Mutating a minibinder against a DUF1415 protein

The target is a DUF1415 domain-containing protein from sulfur-oxidizing symbionts, possibly one domain of it.

Target sequence: MTATEKQVVASIERWIREVVVALNLCPFAEPVVSAGRIFYAVSDAVDEEGIYMDLLQALDRFQQQDETSAATGFLILSEGLADYGRYNDFLELVDRLLEESGLKGVVQIAGFHPRYLFEECDESDPSNYTNRSPYPMFHLIREDDLESAVASYPDPASIPERNIKLLREMGLEEVKWRLERCCQV

Starting 65-residue binder: MKQRNRIKRQLETLKEKLKRRGEWTDEVQKKYDEASEEVLKSKHLDIFFFYKLYYKILDGVKKNQ

Co-folded model of the target and the binder:
Amino acid sequence: MTATEKQVVASIERWIREVVVALNLCPFAEPVVSAGRIFYAVSDAVDEEGIYMDLLQALDRFQQQDETSAATGFLILSEGLADYGRYNDFLELVDRLLEESGLKGVVQIAGFHPRYLFEECDESDPSNYTNRSPYPMFHLIREDDLESAVASYPDPASIPERNIKLLREMGLEEVKWRLERCCQV
Amino acid sequence: MKQRNRIKRQLETLKEKLKRRGEWTDEVQKKYDEASEEVLKSKHLDIFFFYKLYYKILDGVKKNQ
Repeated sequence: MTATEKQVVASIERWIREVVVALNLCPFAEPVVSAGRIFYAVSDAVDEEGIYMDLLQALDRFQQQDETSAATGFLILSEGLADYGRYNDFLELVDRLLEESGLKGVVQIAGFHPRYLFEECDESDPSNYTNRSPYPMFHLIREDDLESAVASYPDPASIPERNIKLLREMGLEEVKWRLERCCQV
Repeated sequence: MKQRNRIKRQLETLKEKLKRRGEWTDEVQKKYDEASEEVLKSKHLDIFFFYKLYYKILDGVKKNQ
């Protein structure tokens, strides 16, 4: 990785540690983070065709590794899809990419973006911060691991409700400040 | 609508997967139909919302074994 790519990854690693793990937004995260079992790739493509090709390459590299070396992965966009509307439109292409690659039902992709906005939520709703990240990115999740994690977790239905309540109680200024700190690596 | 459509596609993928495994029973169909209705009502459609629905459908598989 280049020095710039290392800085991008460091920003995401800080976000995982100081937002995701610290606020317990994903209860499966800490063991994976502690073991260093996260695959990172960075795309500096500025157009959607380049991002699509970089995502294909990232998925191929991710699938060449097993769960013990790369339990989960991220493709981080250092340059492209800064506009959330275009990012959200691109997620439609991501679903087609999974189907055309034969990864439908094998890999699940979750979206993250600095301006992530849940449908029918207000822009100022702190609960949007479950999915707001320092950079636009795609979270690569192994479906078999998802199935196992969900089967063994005592109350997965409580996770989304707990996260929403926590973030709303903290308020917009606090969650915004926490995210902004992660950009200062 | 785009986020709701993504969740619907993810549920359809799970349905196809369970049918291929021979695990699609009347009880699983009932859980799937309940999950589909919940998608129409919900506003905060993240990956953990999908995990919740996934769990409910898989519980239907477990009950019929």

The target's site combines acidic stretches (D89 to D95, E119 and E120, E143 to E147) with hydrophobic residues such as L25, F118, L146 and V150. The binder meets it through helix 1, helix 3 and the loop before helix 3. All structures and binding effects here are computed, not measured. Mutations are always in the binder, and each mutant is compared with the template, the best design so far.

1. Q3T+R21N+L45F. In helix 1, Q3 hydrogen-bonds to target Y84 and the L117 and E119 backbone, and R21 pairs with target E147. Loop residue L45 grazes target F118. The mutant's complex is likely far looser than the template's. No reliable pose emerges, but threonine may be too short for glutamine's bonds, and asparagine cannot form a salt bridge.

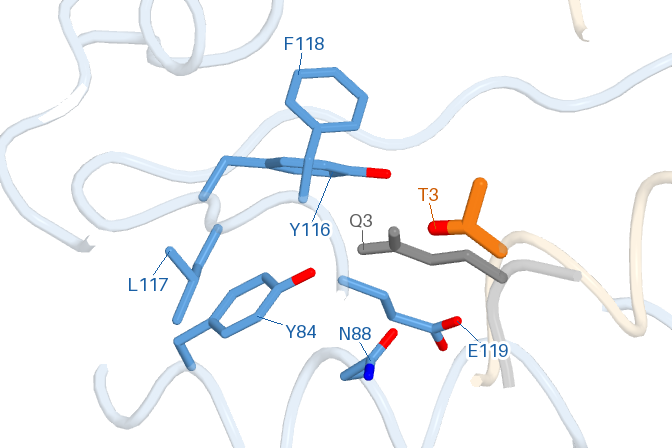
Q3T laid onto the earlier pose near target Y84, L117 and E119, with the old side chain gray, the new one orange and target residues blue. Dashes in these pictures mark polar contacts in a single prediction; the description keeps to bonds found in a majority of the models.

2. K17R+H44M+Y51G. K17 binds target G105 and E143, loop residue H44 meets target F118, S127 and I164, and Y51 in helix 3 covers target F28, L146 and V150. Predicted binding is much worse. The model cannot place this binder with confidence. Glycine plausibly uncovers the hydrophobic patch and destabilizes the helix, though the mutations are not separated.

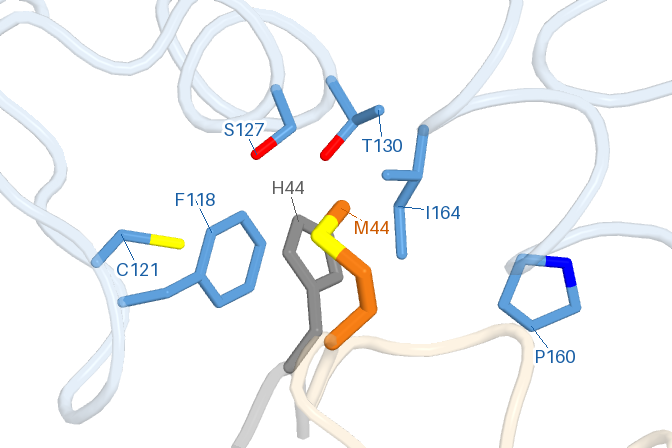
H44M beside target F118, S127 and I164.

3. M1F+H44I+I47V+F50T. H44 has the same partners, and I47 rests against target A110. M1 only brushes target E119, as F50 does Q108 and L146. The model says these mutations weaken the interface. I44 keeps hydrophobic contacts but cannot bond to target S127, V47 still meets A110, and F1 makes a backbone bond to E119. Lost polarity at 44 or lost bulk at 47 and 50 may be responsible.

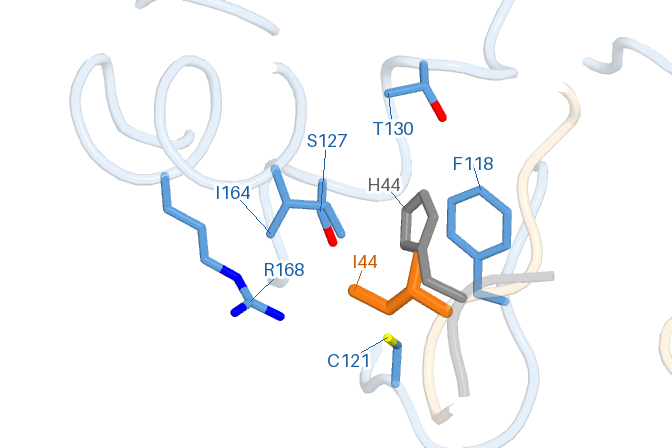
H44I among target F118, C121, S127 and I164.

4. D46N+F50Y. Loop residue D46 lies against target F118, and F50 skims target Q108 and L146. The computed result is a gain over the template. N46 adds a hydrogen bond to target N131, while Y50 makes only light contact. A neutral amide probably suits this acid-rich site better than a carboxylate. Both mutations enter the template.

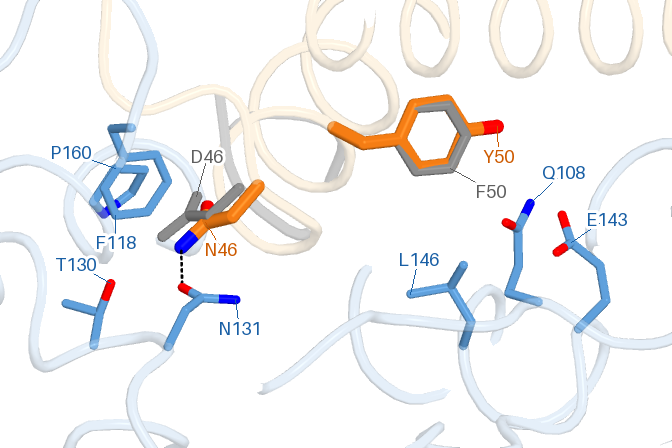
D46N and F50Y with target Q108, F118, N131 and E143.

5. Y54R. Y54, in helix 3, leans on target E147. The complex is likely about as tight as the template's. R54 forms salt bridges with target E143 and E147, but exposed ion pairs may barely repay the cost of shedding water. Y54 stays.

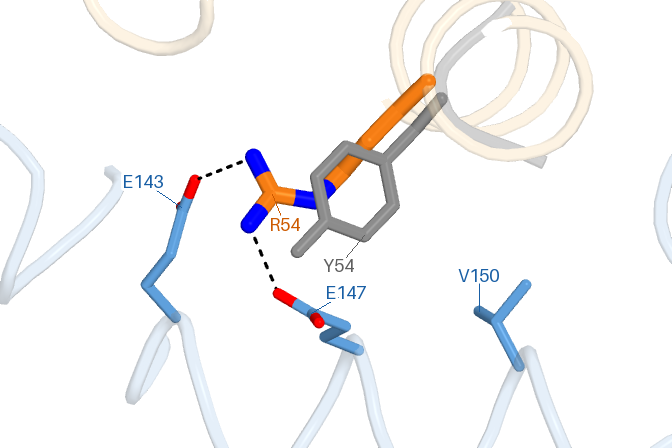
Y54R near target E143 and E147.

6. R4K. R4, early in helix 1, pairs with target E120. Under R4K, predicted binding is better. Lysine keeps the same salt bridge, and binder R9 settles against target D95, which hardly explains the gain. K4 is carried forward.

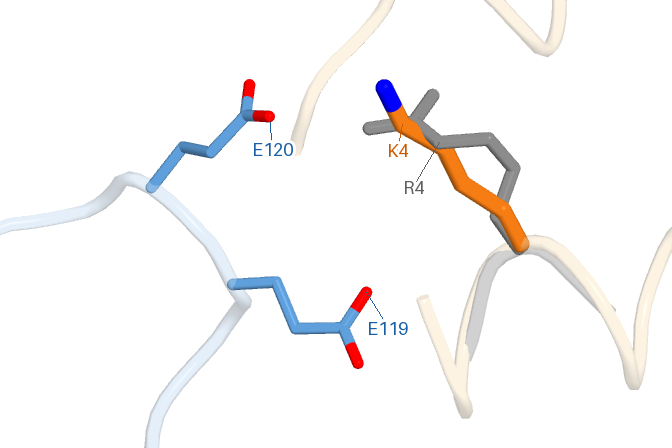
R4K beside target E119 and E120.

7. Q10K+K17R+Y51E+Y54Q. Q10 bonds to target Q108, and K17 now pairs with target E143 and E147. Y51 covers target L146 and V150, and Y54 meets E147. The model says the set strengthens the interface. K10 adds a bond to the target's I109 backbone, while R17 bonds to the G105 backbone and bridges D144 and E147. E51 keeps both hydrophobic contacts, presumably through its methylenes, and Q54 touches little. Helix 1's added bonds may drive the gain. All four join the template.

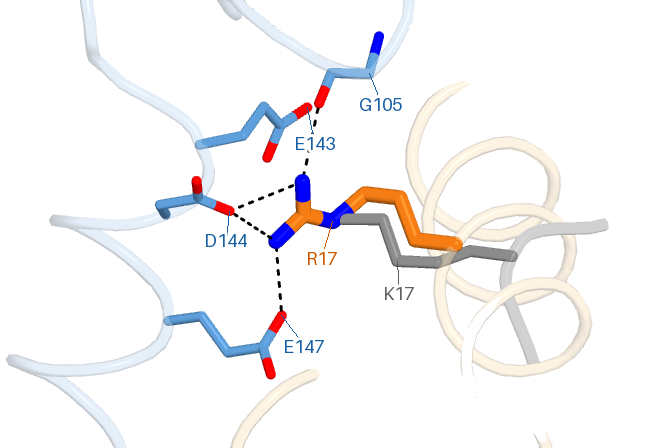
K17R with target G105, E143, D144 and E147.

8. R6I+Q54Y. R6 hydrogen-bonds to target N88, lies along L91 and pairs with E92, whereas Q54 makes only glancing contacts. The predicted result is a loss relative to the template. I6 retains just the L91 contact, and Y54 gains packing against target L146, E147 and V150. Losing arginine's polar network probably outweighs that gain.

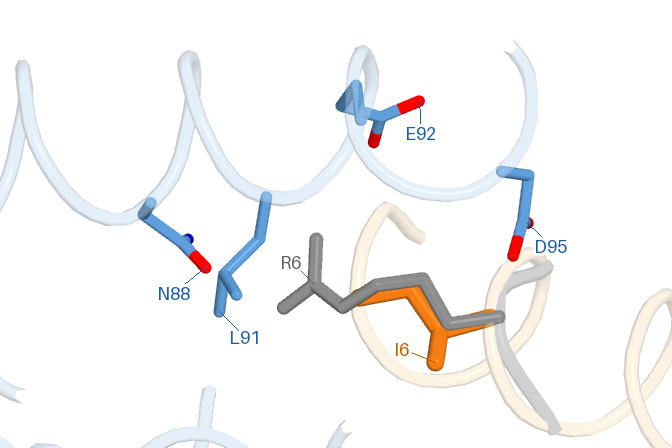
R6I among target N88, L91, E92 and D95.

9. I47M+F48A. At the start of helix 3, I47 contacts target A110 and I141, and F48 contacts target L25 and C26. This complex is likely far looser than the template's. The binder shifts, and both new side chains only skim the target, near F118. The pair seems to be a hydrophobic anchor, and alanine cannot fill a phenyl ring's space.

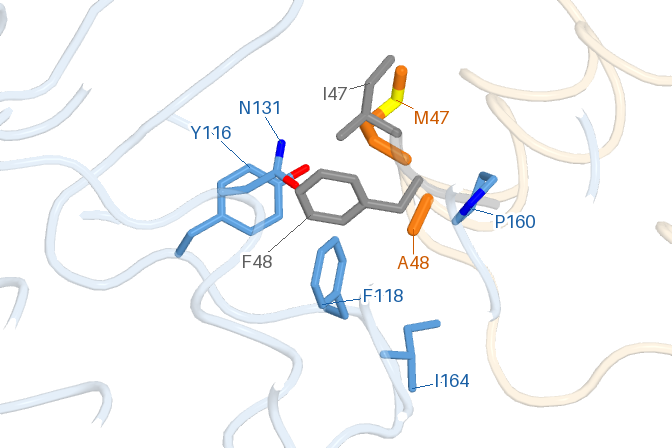
F48A and I47M near target Y116, F118 and P160, with the old binder laid onto the new pose.

10. K43E+F48V+K52D+Y55P. K43 touches target E120, and F48 meets L25 and C26. K52 rests on target A157 and P160 and pairs with E161, while Y55 covers target V150 and P156. Modelled binding is much worse. The binder moves again, leaving V48 against target T130 and D52 almost free. The smaller anchor, two added acids and a helix-breaking proline could all contribute.

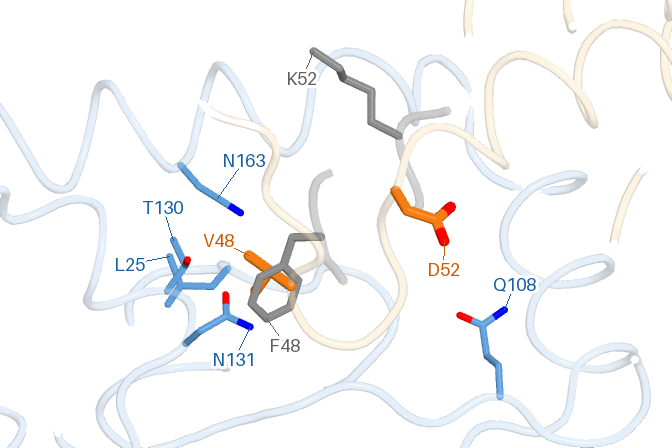
F48V and K52D near target L25, Q108 and T130, with the old binder laid onto the new pose.

11. I7M+K8I+L14F. In helix 1, I7 and K8 have no lasting target contact, and L14 just reaches target E147. The model says these mutations strengthen the interface. F14 now lies against E147, and binder F48 picks up target P160. M7 and I8 remain off the interface, so any effect of theirs is probably indirect. All three are kept.

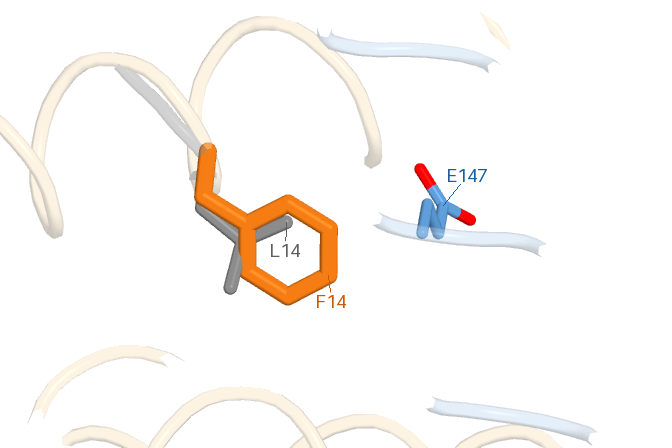
L14F next to target E147.

12. R17Q+E51M. R17 contacts target G105 and E143 and bridges D144 and E147, while E51 lies on target L146 and V150. The computed result is parity with the template, which stays. Q17 keeps the G105 bond without the salt bridges, and M51 also reaches target F28. The changes may offset each other, or both may matter little.

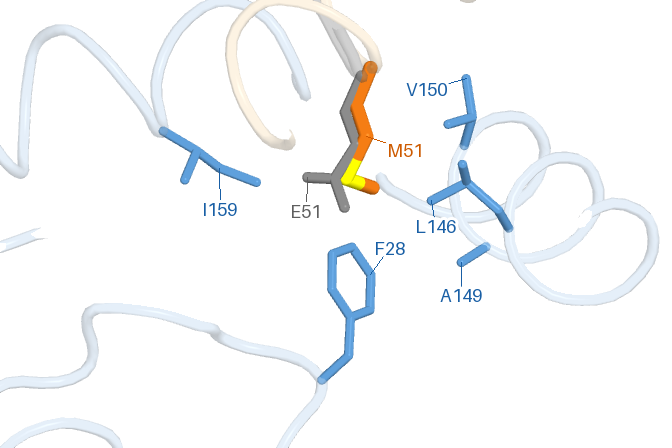
E51M beside target F28, L146 and V150.

13. K43L+Y55H. K43 touches target E120 and C121, and Y55 covers target V150 and P156. The complex is likely little different from the template's. L43 still meets E120, and H55 keeps both of tyrosine's partners, suggesting that a smaller ring suffices. Neither is adopted.

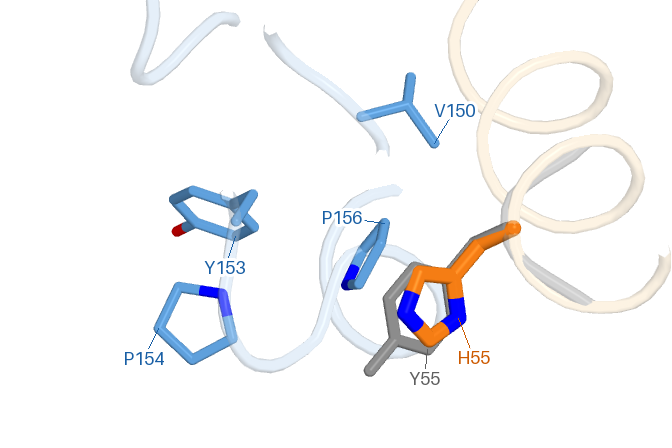
Y55H near target V150 and P156.

14. Q3E+R21Y+Q54F. Q3 bonds to target Y84 and the L117 and E119 backbone. R21 pairs with target E147, which Q54 also touches. Predicted binding is much worse. E3 loses the Y84 and L117 bonds and brings negative charge close to target E119 and E120, a likely source of repulsion. Y21 trades the salt bridge for a hydrogen bond, and F54 finds no stable partner.

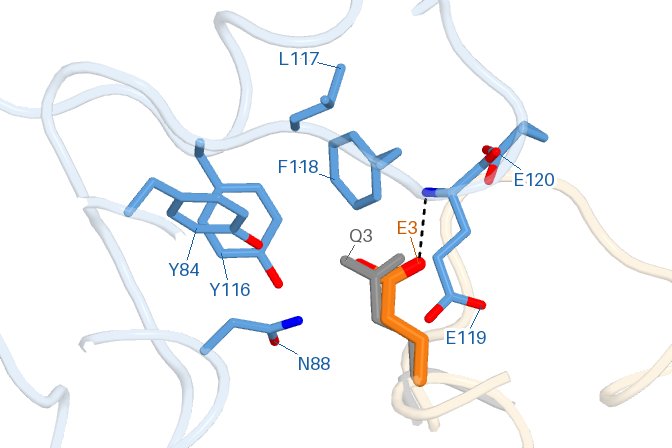
Q3E among target Y84, L117, E119 and E120.

15. R6N+E51D+K52N+Q54H. R6 engages target N88, L91 and E92. In helix 3, E51 meets target L146 and V150, K52 meets A157 and P160, and Q54 meets E147. The model says these mutations greatly weaken the interface. It finds no dependable arrangement, so contacts offer no explanation. Shorter side chains at 6, 51 and 52 may fall short of their partners.

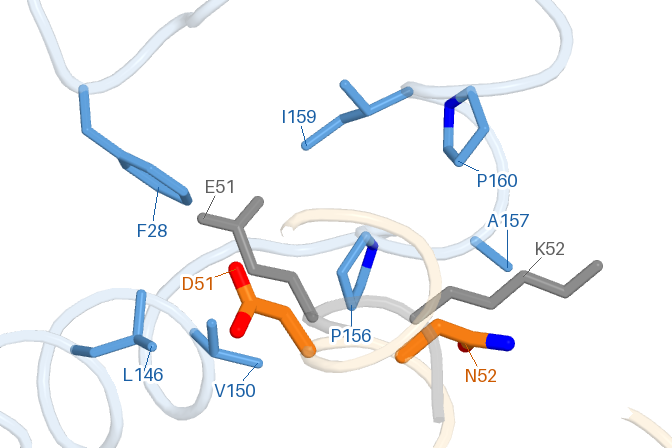
E51D and K52N near target L146, V150, A157 and P160.

16. R6V+L45Y+Y55W. R6 has the same partners, L45 grazes target F118, and Y55 covers target V150 and P156. The predicted result is a loss relative to the template. V6 merely brushes target D95, Y45 stays peripheral, and W55 adds a bond to the target's Y153 backbone. Losing arginine's network is again the likeliest cause.

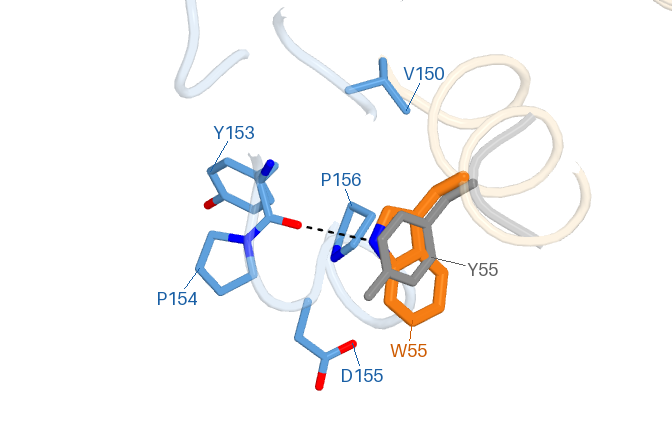
Y55W with target V150, Y153 and P156.

The best design is mutant 11, which carries R4K+I7M+K8I+Q10K+L14F+K17R+D46N+F50Y+Y51E+Y54Q. It is predicted to bind far better than the start, with a confidently modelled interface.

Final sequence: MKQKNRMIRKLETFKERLKRRGEWTDEVQKKYDEASEEVLKSKHLNIFFYEKLQYKILDGVKKNQ

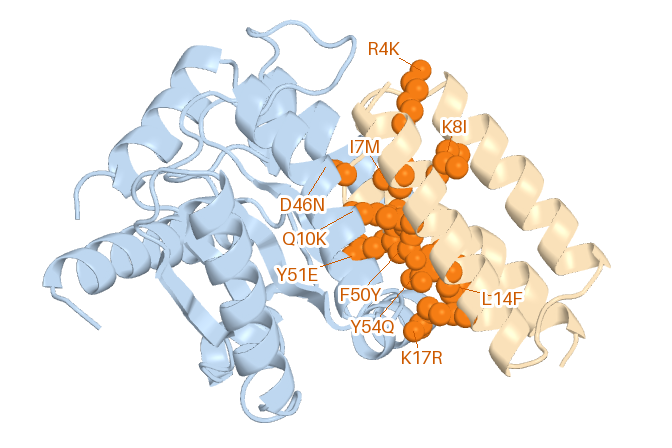
The final complex, with the target pale blue, the binder pale orange and side chains that differ from the start as orange spheres.

The predictions favor a basic helix 1 along the target's acidic surface. This includes lysine at 4 for target E120, arginine at 6 for N88 and E92, and neutral glutamine at 3 for Y84 and the nearby backbone. K10, F14, R17 and R21 accompany the best result, though R17 can be replaced alongside E51M. In the loop, they favor H44 and N46, whose polar groups reach target S127 and N131.

In helix 3, the model favors I47 and F48 as hydrophobic anchors at target I141, L25 and C26. Position 51 appears to need enough length to cover target L146 and V150, and 55 a ring against V150 and P156. Position 54 accepts tyrosine, arginine or glutamine. Most of these preferences are inferred from combined mutations. On that evidence, the predictions argue against replacing R6, shrinking 48 or 51, putting glycine or proline in helix 3, and adding acids near target E119 and E120.